Target, the toxin YoeB from the Patescibacteria group: MMKIFLHPRFVKESDKLPKRIRTKLAFLLEVLAQNPFNDLLHTKKLAGDAAGFLSFRVTRDWRVIFYFQGKDTIEVLKVAHRKDVYK

Starting binder, a nanobody (VHH): QVQLVETGGGLVQPGGSLRLSCTASGFIKYLLFMNWVRQAPGKGLEWLSGIFLGTGSTYYADSVKGRFTISRDNAKNTLYLQMNSLQPDDTAVYFCARTYAIGSGGGLHYWGQGTQVTVSS

Here is the predicted structure of the unmutated complex.
Amino acid sequence: MMKIFLHPRFVKESDKLPKRIRTKLAFLLEVLAQNPFNDLLHTKKLAGDAAGFLSFRVTRDWRVIFYFQGKDTIEVLKVAHRKDVYK
Amino acid sequence: QVQLVETGGGLVQPGGSLRLSCTASGFIKYLLFMNWVRQAPGKGLEWLSGIFLGTGSTYYADSVKGRFTISRDNAKNTLYLQMNSLQPDDTAVYFCARTYAIGSGGGLHYWGQGTQVTVSS
């Protein structure tokens, strides 16, 4: 099971989301801790200037950005609209 | 500012039970992880149990699994630790703490003074 650190920026951004999205986000964060490549997450590696970071999908419109901080640790950085993740 | 107040400690005989309470003031965030930790005399901090408030999922250290149960009452902003089959090596000061982490250890915050649990024959 991975250790997940939630960056204060991510926590602040997530508090602004609708309750149904926050509920799904909480569930998916536990899925991430069990297996970051679980099919439910639709995990993608980011390219270009964002190389080294990954994203997972919360809904059609929302993505979470994270990276591996060593072999057993993930830091979750932000939640962003899908249009902002890949640009 | 969030404040945490632990209660329910005391003296108990081996094999006995206690229920600890931790009352939180202030706001609740869905992504908070609430924890119980303890510090035995002359030892470092030991993480015991946690609950992820967003899902209600519970986690236990192997040393207490099956004997301790973490639970919560969201209406009262209260976290509980039911401790059964207590033994002398469970003697410690018990703290509740909040983190922005899932899993053990990371970024624990001590918000109360703790409550003493003493298990003695």

The site spans a target strand, Lys3 to Leu6, and a helical surface that includes Phe10, Val11, Asp15, Arg22, Ala26, Leu29 and Glu30. The binder's CDR3 pairs with the strand, CDR1 lies against the helices, and CDR2 gathers around target Glu30. Numbering is sequential along each chain, not by an antibody scheme. Every structure and binding outcome here is computed, and none comes from an experiment.

Each mutant is compared with the template, meaning the best design so far.

## Positions 31 and 106

What does L31V/G106H do to the starting design? Predicted binding is weaker, and the template stays. Binder Leu31 rests against target Phe10 and Ala26, while Gly106 grazes target Phe5. The mutant cannot be placed reliably. Valine may fall short or histidine may crowd the strand, but their effects cannot be separated.

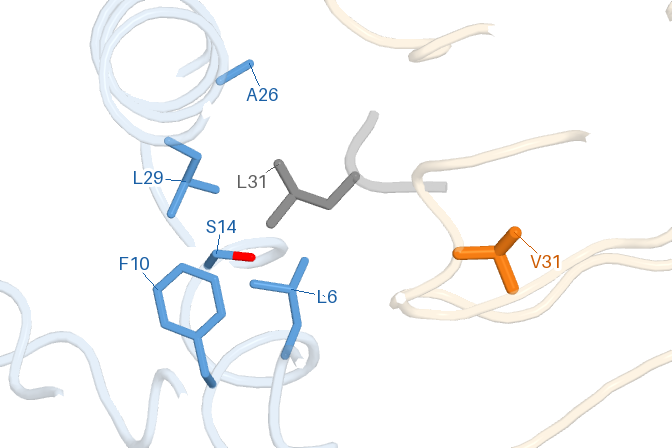
L31V, overlaid on the template's pose near target Phe10 and Ala26, with the old side chain gray, the new one orange and target residues blue. Dashes in these pictures mark polar contacts in a single prediction; some don't hold up in repeat predictions, and the text doesn't count them.

## Positions 30 and 104

How does Y30F/S104G fare? It is favored by the calculation and becomes the template. In CDR1, Tyr30 meets only target Arg22, whereas Phe30, lacking the hydroxyl, also reaches Ser14 and Ala26. Binder Leu31 picks up target Leu6. In CDR3, Ser104 skims target Lys3 and Gly104 has no consistent partner. Better seating of the ring is a plausible cause, though either mutation could contribute.

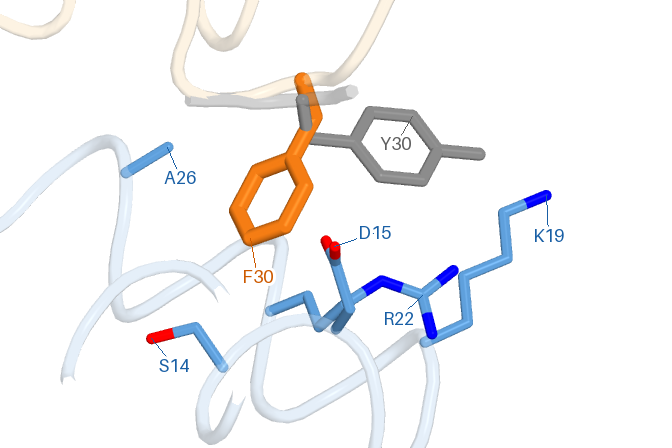
Y30F beside target Ser14, Arg22 and Ala26.

## Position 29

What follows when K29S removes a charge from CDR1? The modelled interaction gets much stronger, and the mutation is kept. Lys29 forms a salt bridge with target Asp15, which Ser29 replaces with a hydrogen bond. Binder Phe27 and Phe30 now touch that aspartate too, suggesting that the short side chain lets the loop settle closer.

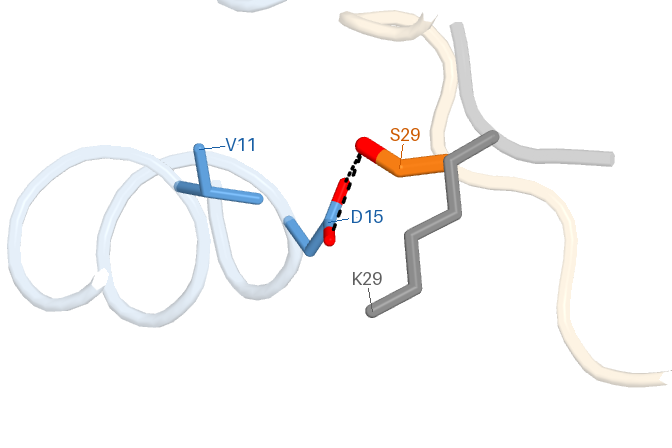
K29S with target Val11 and Asp15.

## Positions 30 and 54

How does F30Y/G54R compare? Predicted binding is greatly reduced. The template's Phe30 lies against target Ser14, Asp15, Arg22 and Ala26, and Gly54 in CDR2 just brushes that alanine. No dependable pose emerges for the mutant. The restored hydroxyl, the bulky arginine or both may fit poorly here.

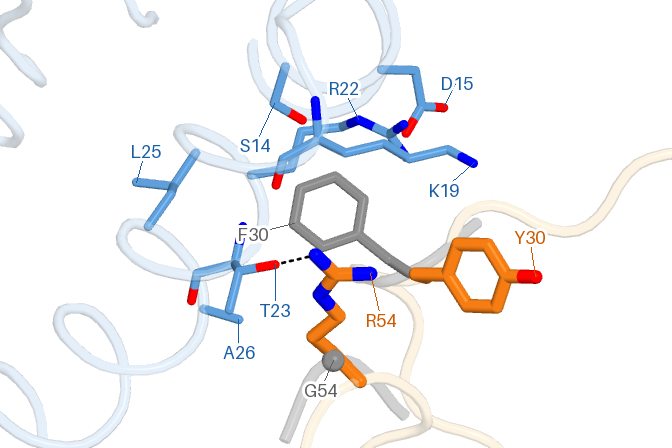
F30Y/G54R near target Asp15, Arg22 and Ala26.

## Position 31

What is the effect of L31G alone? It is predicted to be very harmful. In the template, Leu31 nestles among target Leu6, Phe10 and Val11. Glycine has no side chain to cover this hydrophobic patch, which probably explains why the calculation finds no convincing complex.

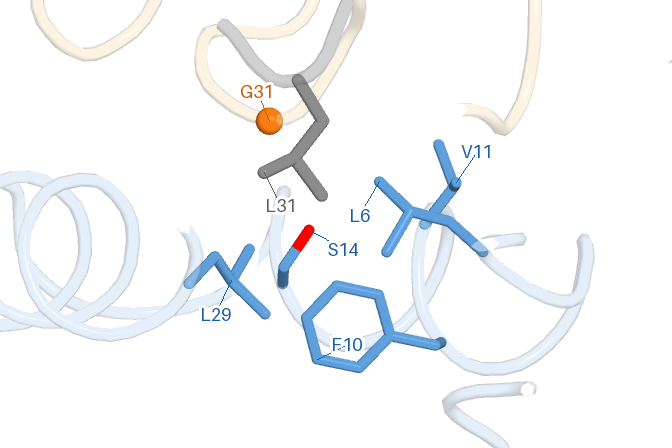
L31G facing target Leu6, Phe10 and Val11.

## Positions 52 and 102

Does F52H/I102V help or hurt? The calculation strongly disfavors it. Binder Phe52 covers target Ala26 and Glu30, while Ile102 contacts target Ile4 and Leu29 and forms a backbone hydrogen bond with Ile4. Histidine is more polar and valine shorter, so either could erode nonpolar packing, but the mutant's placement is too uncertain to tell.

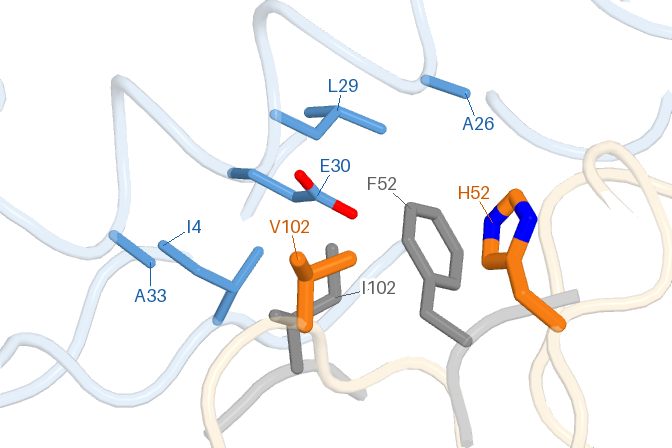
F52H/I102V among target Ile4, Ala26, Leu29 and Glu30.

## Positions 28 and 100

What comes of I28P/Y100W? The modelled interaction gets weaker. Like Tyr100, Trp100 bonds to the backbone of target Leu6 and leans on Val11, so the larger ring gains no partner. In CDR1, Ile28 has no lasting contact, while Pro28 grazes target Asp15 and binder Phe27 loses its contact there. Proline may reshape the loop, although it is not tested alone.

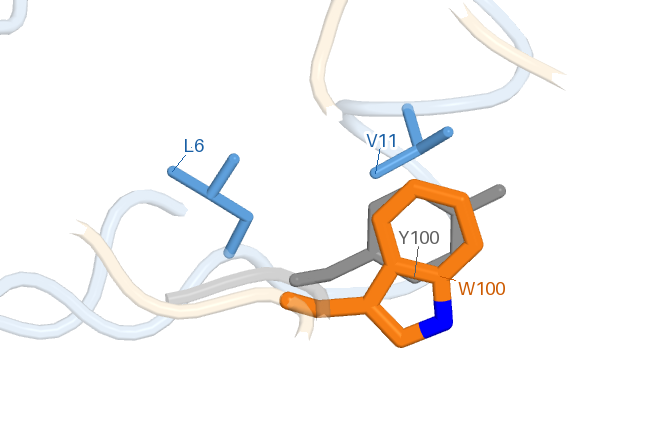
Y100W next to target Leu6 and Val11.

## Position 102

What happens when I102Y adds a ring to CDR3? Predicted binding is far weaker. The backbone bond to target Ile4 survives, but the side chain leaves Ile4 and Leu29 for target Glu30 and Ala33, hydrogen bonding to the glutamate. Binder Tyr59 also loses target Met1. The new polar contact seems a poor trade for isoleucine's hydrophobic fit.

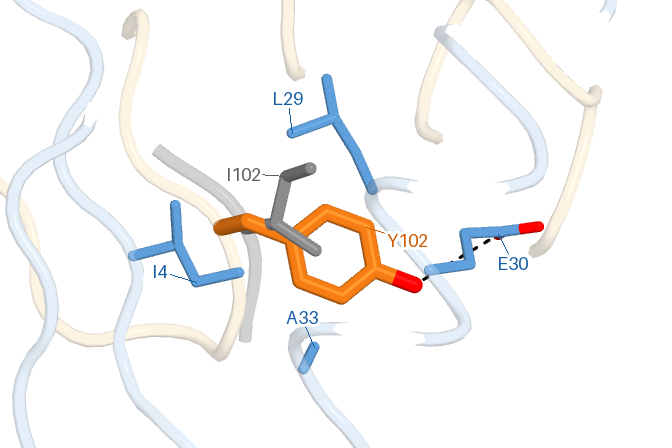
I102Y with target Ile4, Leu29, Glu30 and Ala33.

## Positions 52 and 107

Where does F52V/G107Q stand? It is heavily disfavored by the calculation. Binder Phe52 lies over target Ala26 and Glu30, and Gly107 lightly touches target Phe5. The mutant has no trustworthy pose, so lost ring packing and crowding by glutamine both remain possible causes.

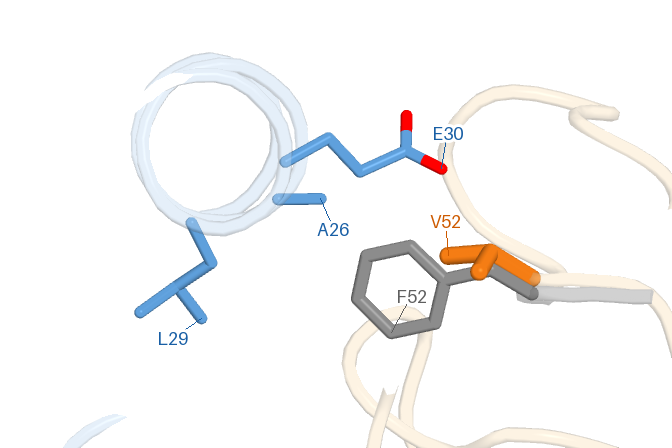
F52V opposite target Ala26, Leu29 and Glu30.

## Position 52

What does the single hydroxyl of F52Y do? Predicted binding is sharply reduced. Tyr52 meets target Ala26 and Glu30 just as Phe52 does, so the contacts do not explain the result. One possibility is the cost of burying a hydroxyl without a good partner.

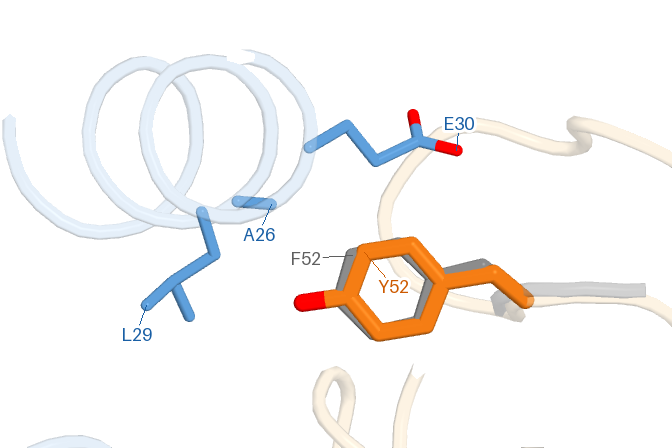
F52Y against target Ala26, Leu29 and Glu30.

## Positions 33 and 101

How does the interface respond to F33V/A101T? Predicted binding is stronger, and both mutations enter the template. Binder Ala101 contacts target Phe5, and Thr101 adds Lys3, which also gains a hydrogen bond from the backbone of binder Gly105. Neither Phe33 nor Val33 in CDR1 engages the target steadily. Threonine may improve the fit along the strand, but an indirect effect of valine is also possible.

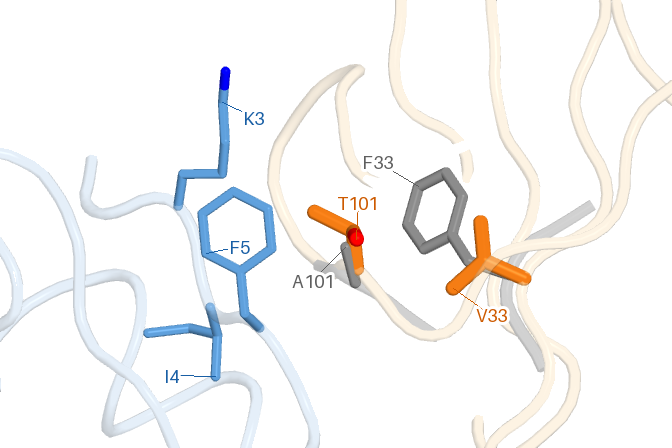
F33V/A101T with target Lys3, Ile4 and Phe5.

## Positions 31 and 101

What about L31K/T101I? The modelled interaction gets much weaker. Lysine brings a charge to where binder Leu31 meets target Leu6, Phe10 and Val11, and isoleucine removes the hydroxyl of Thr101 beside target Lys3 and Phe5. Charge in a hydrophobic patch is a reasonable suspect, but the mutations come together and yield no reliable structure.

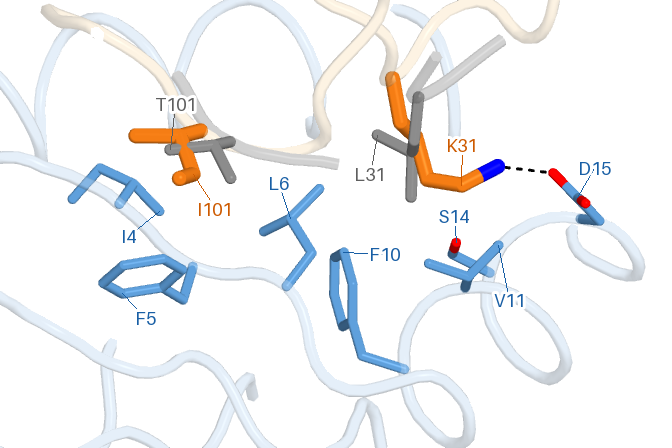
L31K/T101I near target Phe5, Leu6, Phe10 and Val11.

## Positions 32 and 99

What does trimming two side chains with L32A/T99G do? It is predicted to be helpful, and the pair is carried forward. Neither position holds a stable target contact before or after. Elsewhere, binder Ile102 gains target Leu6, and the backbones of Gly103 and Gly104 take over from Gly105 in bonding to target Lys3. The smaller residues may let CDR3 lie better along the strand.

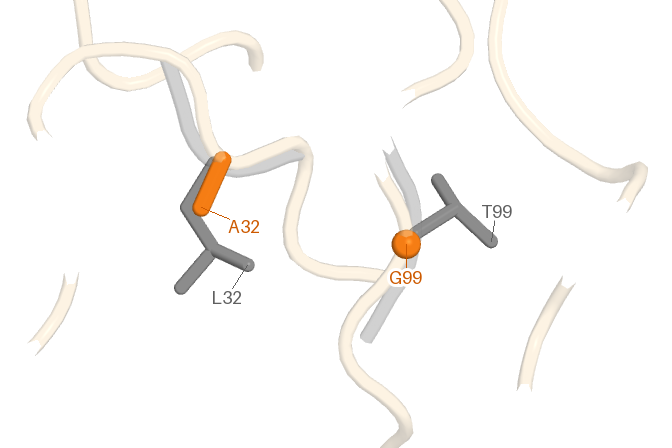
L32A/T99G, with no target residue near enough to draw.

## Positions 100 and 101

Which way does Y100H/T101G go? Predicted binding is reduced. His100 keeps the tyrosine's contact with target Val11 but loses the backbone bond to Leu6. Gly101 gives up threonine's packing against target Lys3 and Phe5 and only skims Ile4 and Leu6. Binder Tyr59, Ile102 and Gly103 also lose target Met1, Leu6 and Lys3, respectively. Together, the mutations appear to loosen the strand pairing.

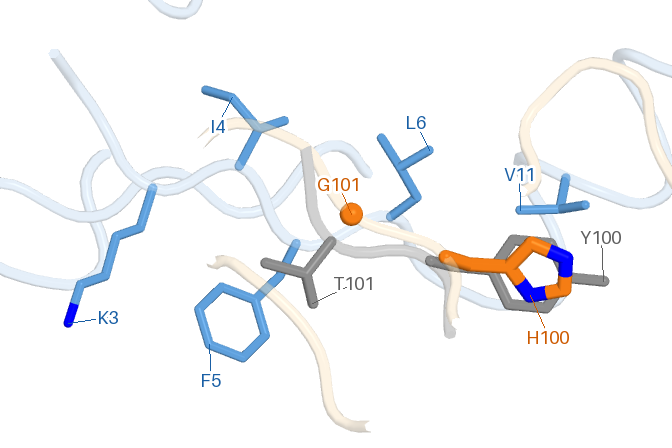
Y100H/T101G alongside target Lys3 to Leu6 and Val11.

## Positions 31 and 55

How does L31K/T55V turn out? The pair is predicted to be highly harmful. Lysine again replaces the leucine that covers target Leu6, Phe10 and Val11. Binder Thr55 touches target Ala26 and Glu30 and hydrogen bonds to the latter, which valine's side chain cannot do. Either loss could matter, and the mutant's pose is unresolved.

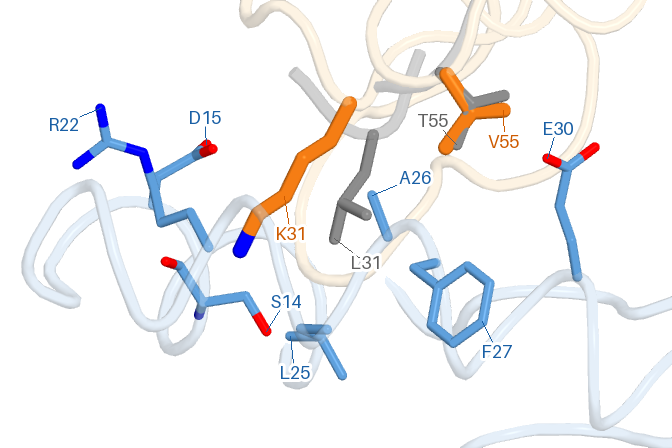
L31K/T55V overlaid on the template's pose, near target Asp15, Arg22, Ala26 and Glu30.

## Positions 29 and 30

What results from S29G/F30L? The calculation disfavors it. Gly29 loses serine's hydrogen bond to target Asp15, and Leu30 retains only target Arg22 from the ring's partners. Binder Phe27 leaves target Asp15, while Leu31 exchanges target Leu6 and Val11 for Ala26. This suggests that CDR1 shifts as a whole.

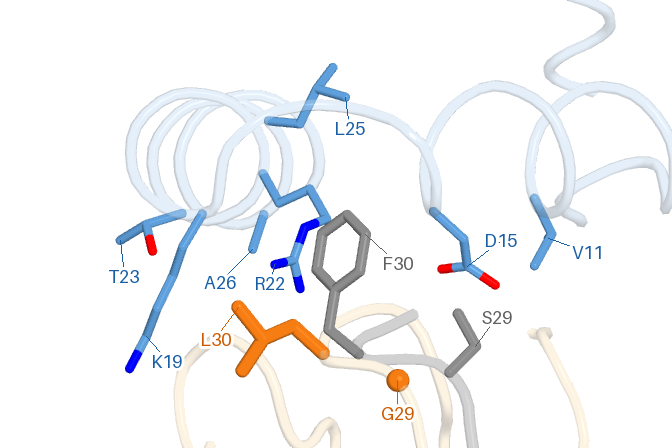
S29G/F30L beside target Asp15, Arg22 and Ala26.

## Positions 30 and 101

What does the added bulk of F30W/T101F bring? Predicted binding is weaker. Trp30 keeps target Ser14, Arg22 and Ala26, adds Leu25, and hydrogen bonds to Asp15 in place of packing against it. Phe101 meets target Lys3 and Phe5 as threonine does, but binder Gly103 and Gly104 lose their bonds to that lysine. Those losses may outweigh any gain in CDR1.

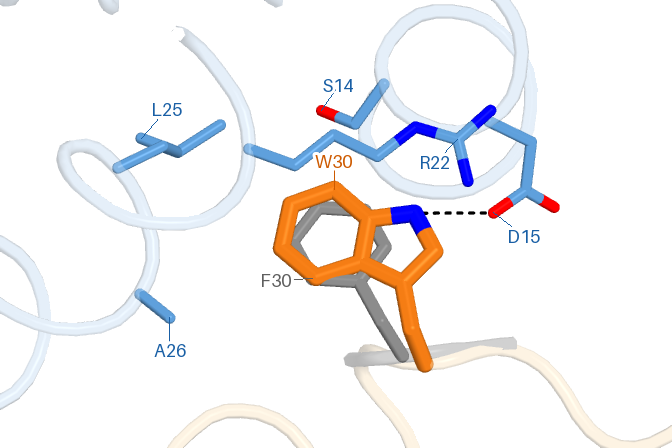
F30W among target Ser14, Asp15, Arg22, Leu25 and Ala26.

## What the predictions favor

The best design carries K29S/Y30F/L32A/F33V/T99G/A101T/S104G, and its predicted binding is far stronger than that of the start.

Final sequence: QVQLVETGGGLVQPGGSLRLSCTASGFISFLAVMNWVRQAPGKGLEWLSGIFLGTGSTYYADSVKGRFTISRDNAKNTLYLQMNSLQPDDTAVYFCARGYTIGGGGGLHYWGQGTQVTVSS

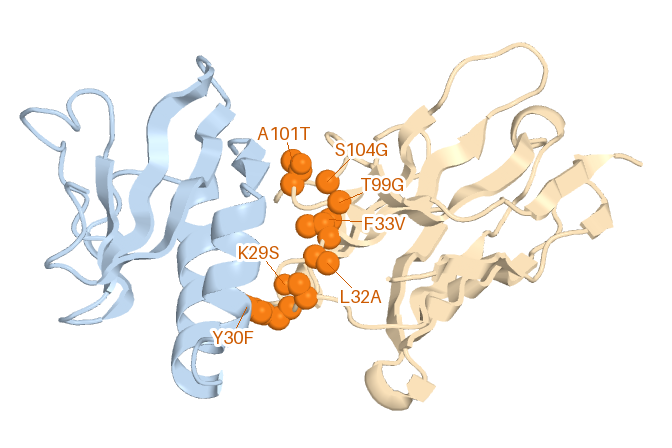
The final complex, with the target pale blue, the binder pale orange and side chains that differ from the start as orange spheres.

In CDR1, the predictions favor a small hydrogen-bonding Ser29 at target Asp15, Phe30 against the helical surface, and hydrophobic Leu31 over target Leu6, Phe10 and Val11. In CDR2, they favor the plain ring of Phe52, with the hydroxyl-bearing Thr55, Ser57 and Tyr59 bonding to target Glu30.

In CDR3, the favored design pairs Tyr100 and Ile102 with the backbone of target Leu6 and Ile4. Thr101 lies along that strand, and Gly103 and Gly104 hold target Lys3. Smaller residues at binder positions 32, 33 and 99 accompany gains, though none is tested alone.

The clearest things to avoid are lysine at binder position 29, glycine at 31, and tyrosine at 52 or 102. Every mutant that replaces Leu31, Phe52 or Ile102 is disfavored, so the predictions argue for preserving these nonpolar side chains and the backbone bonds along the strand.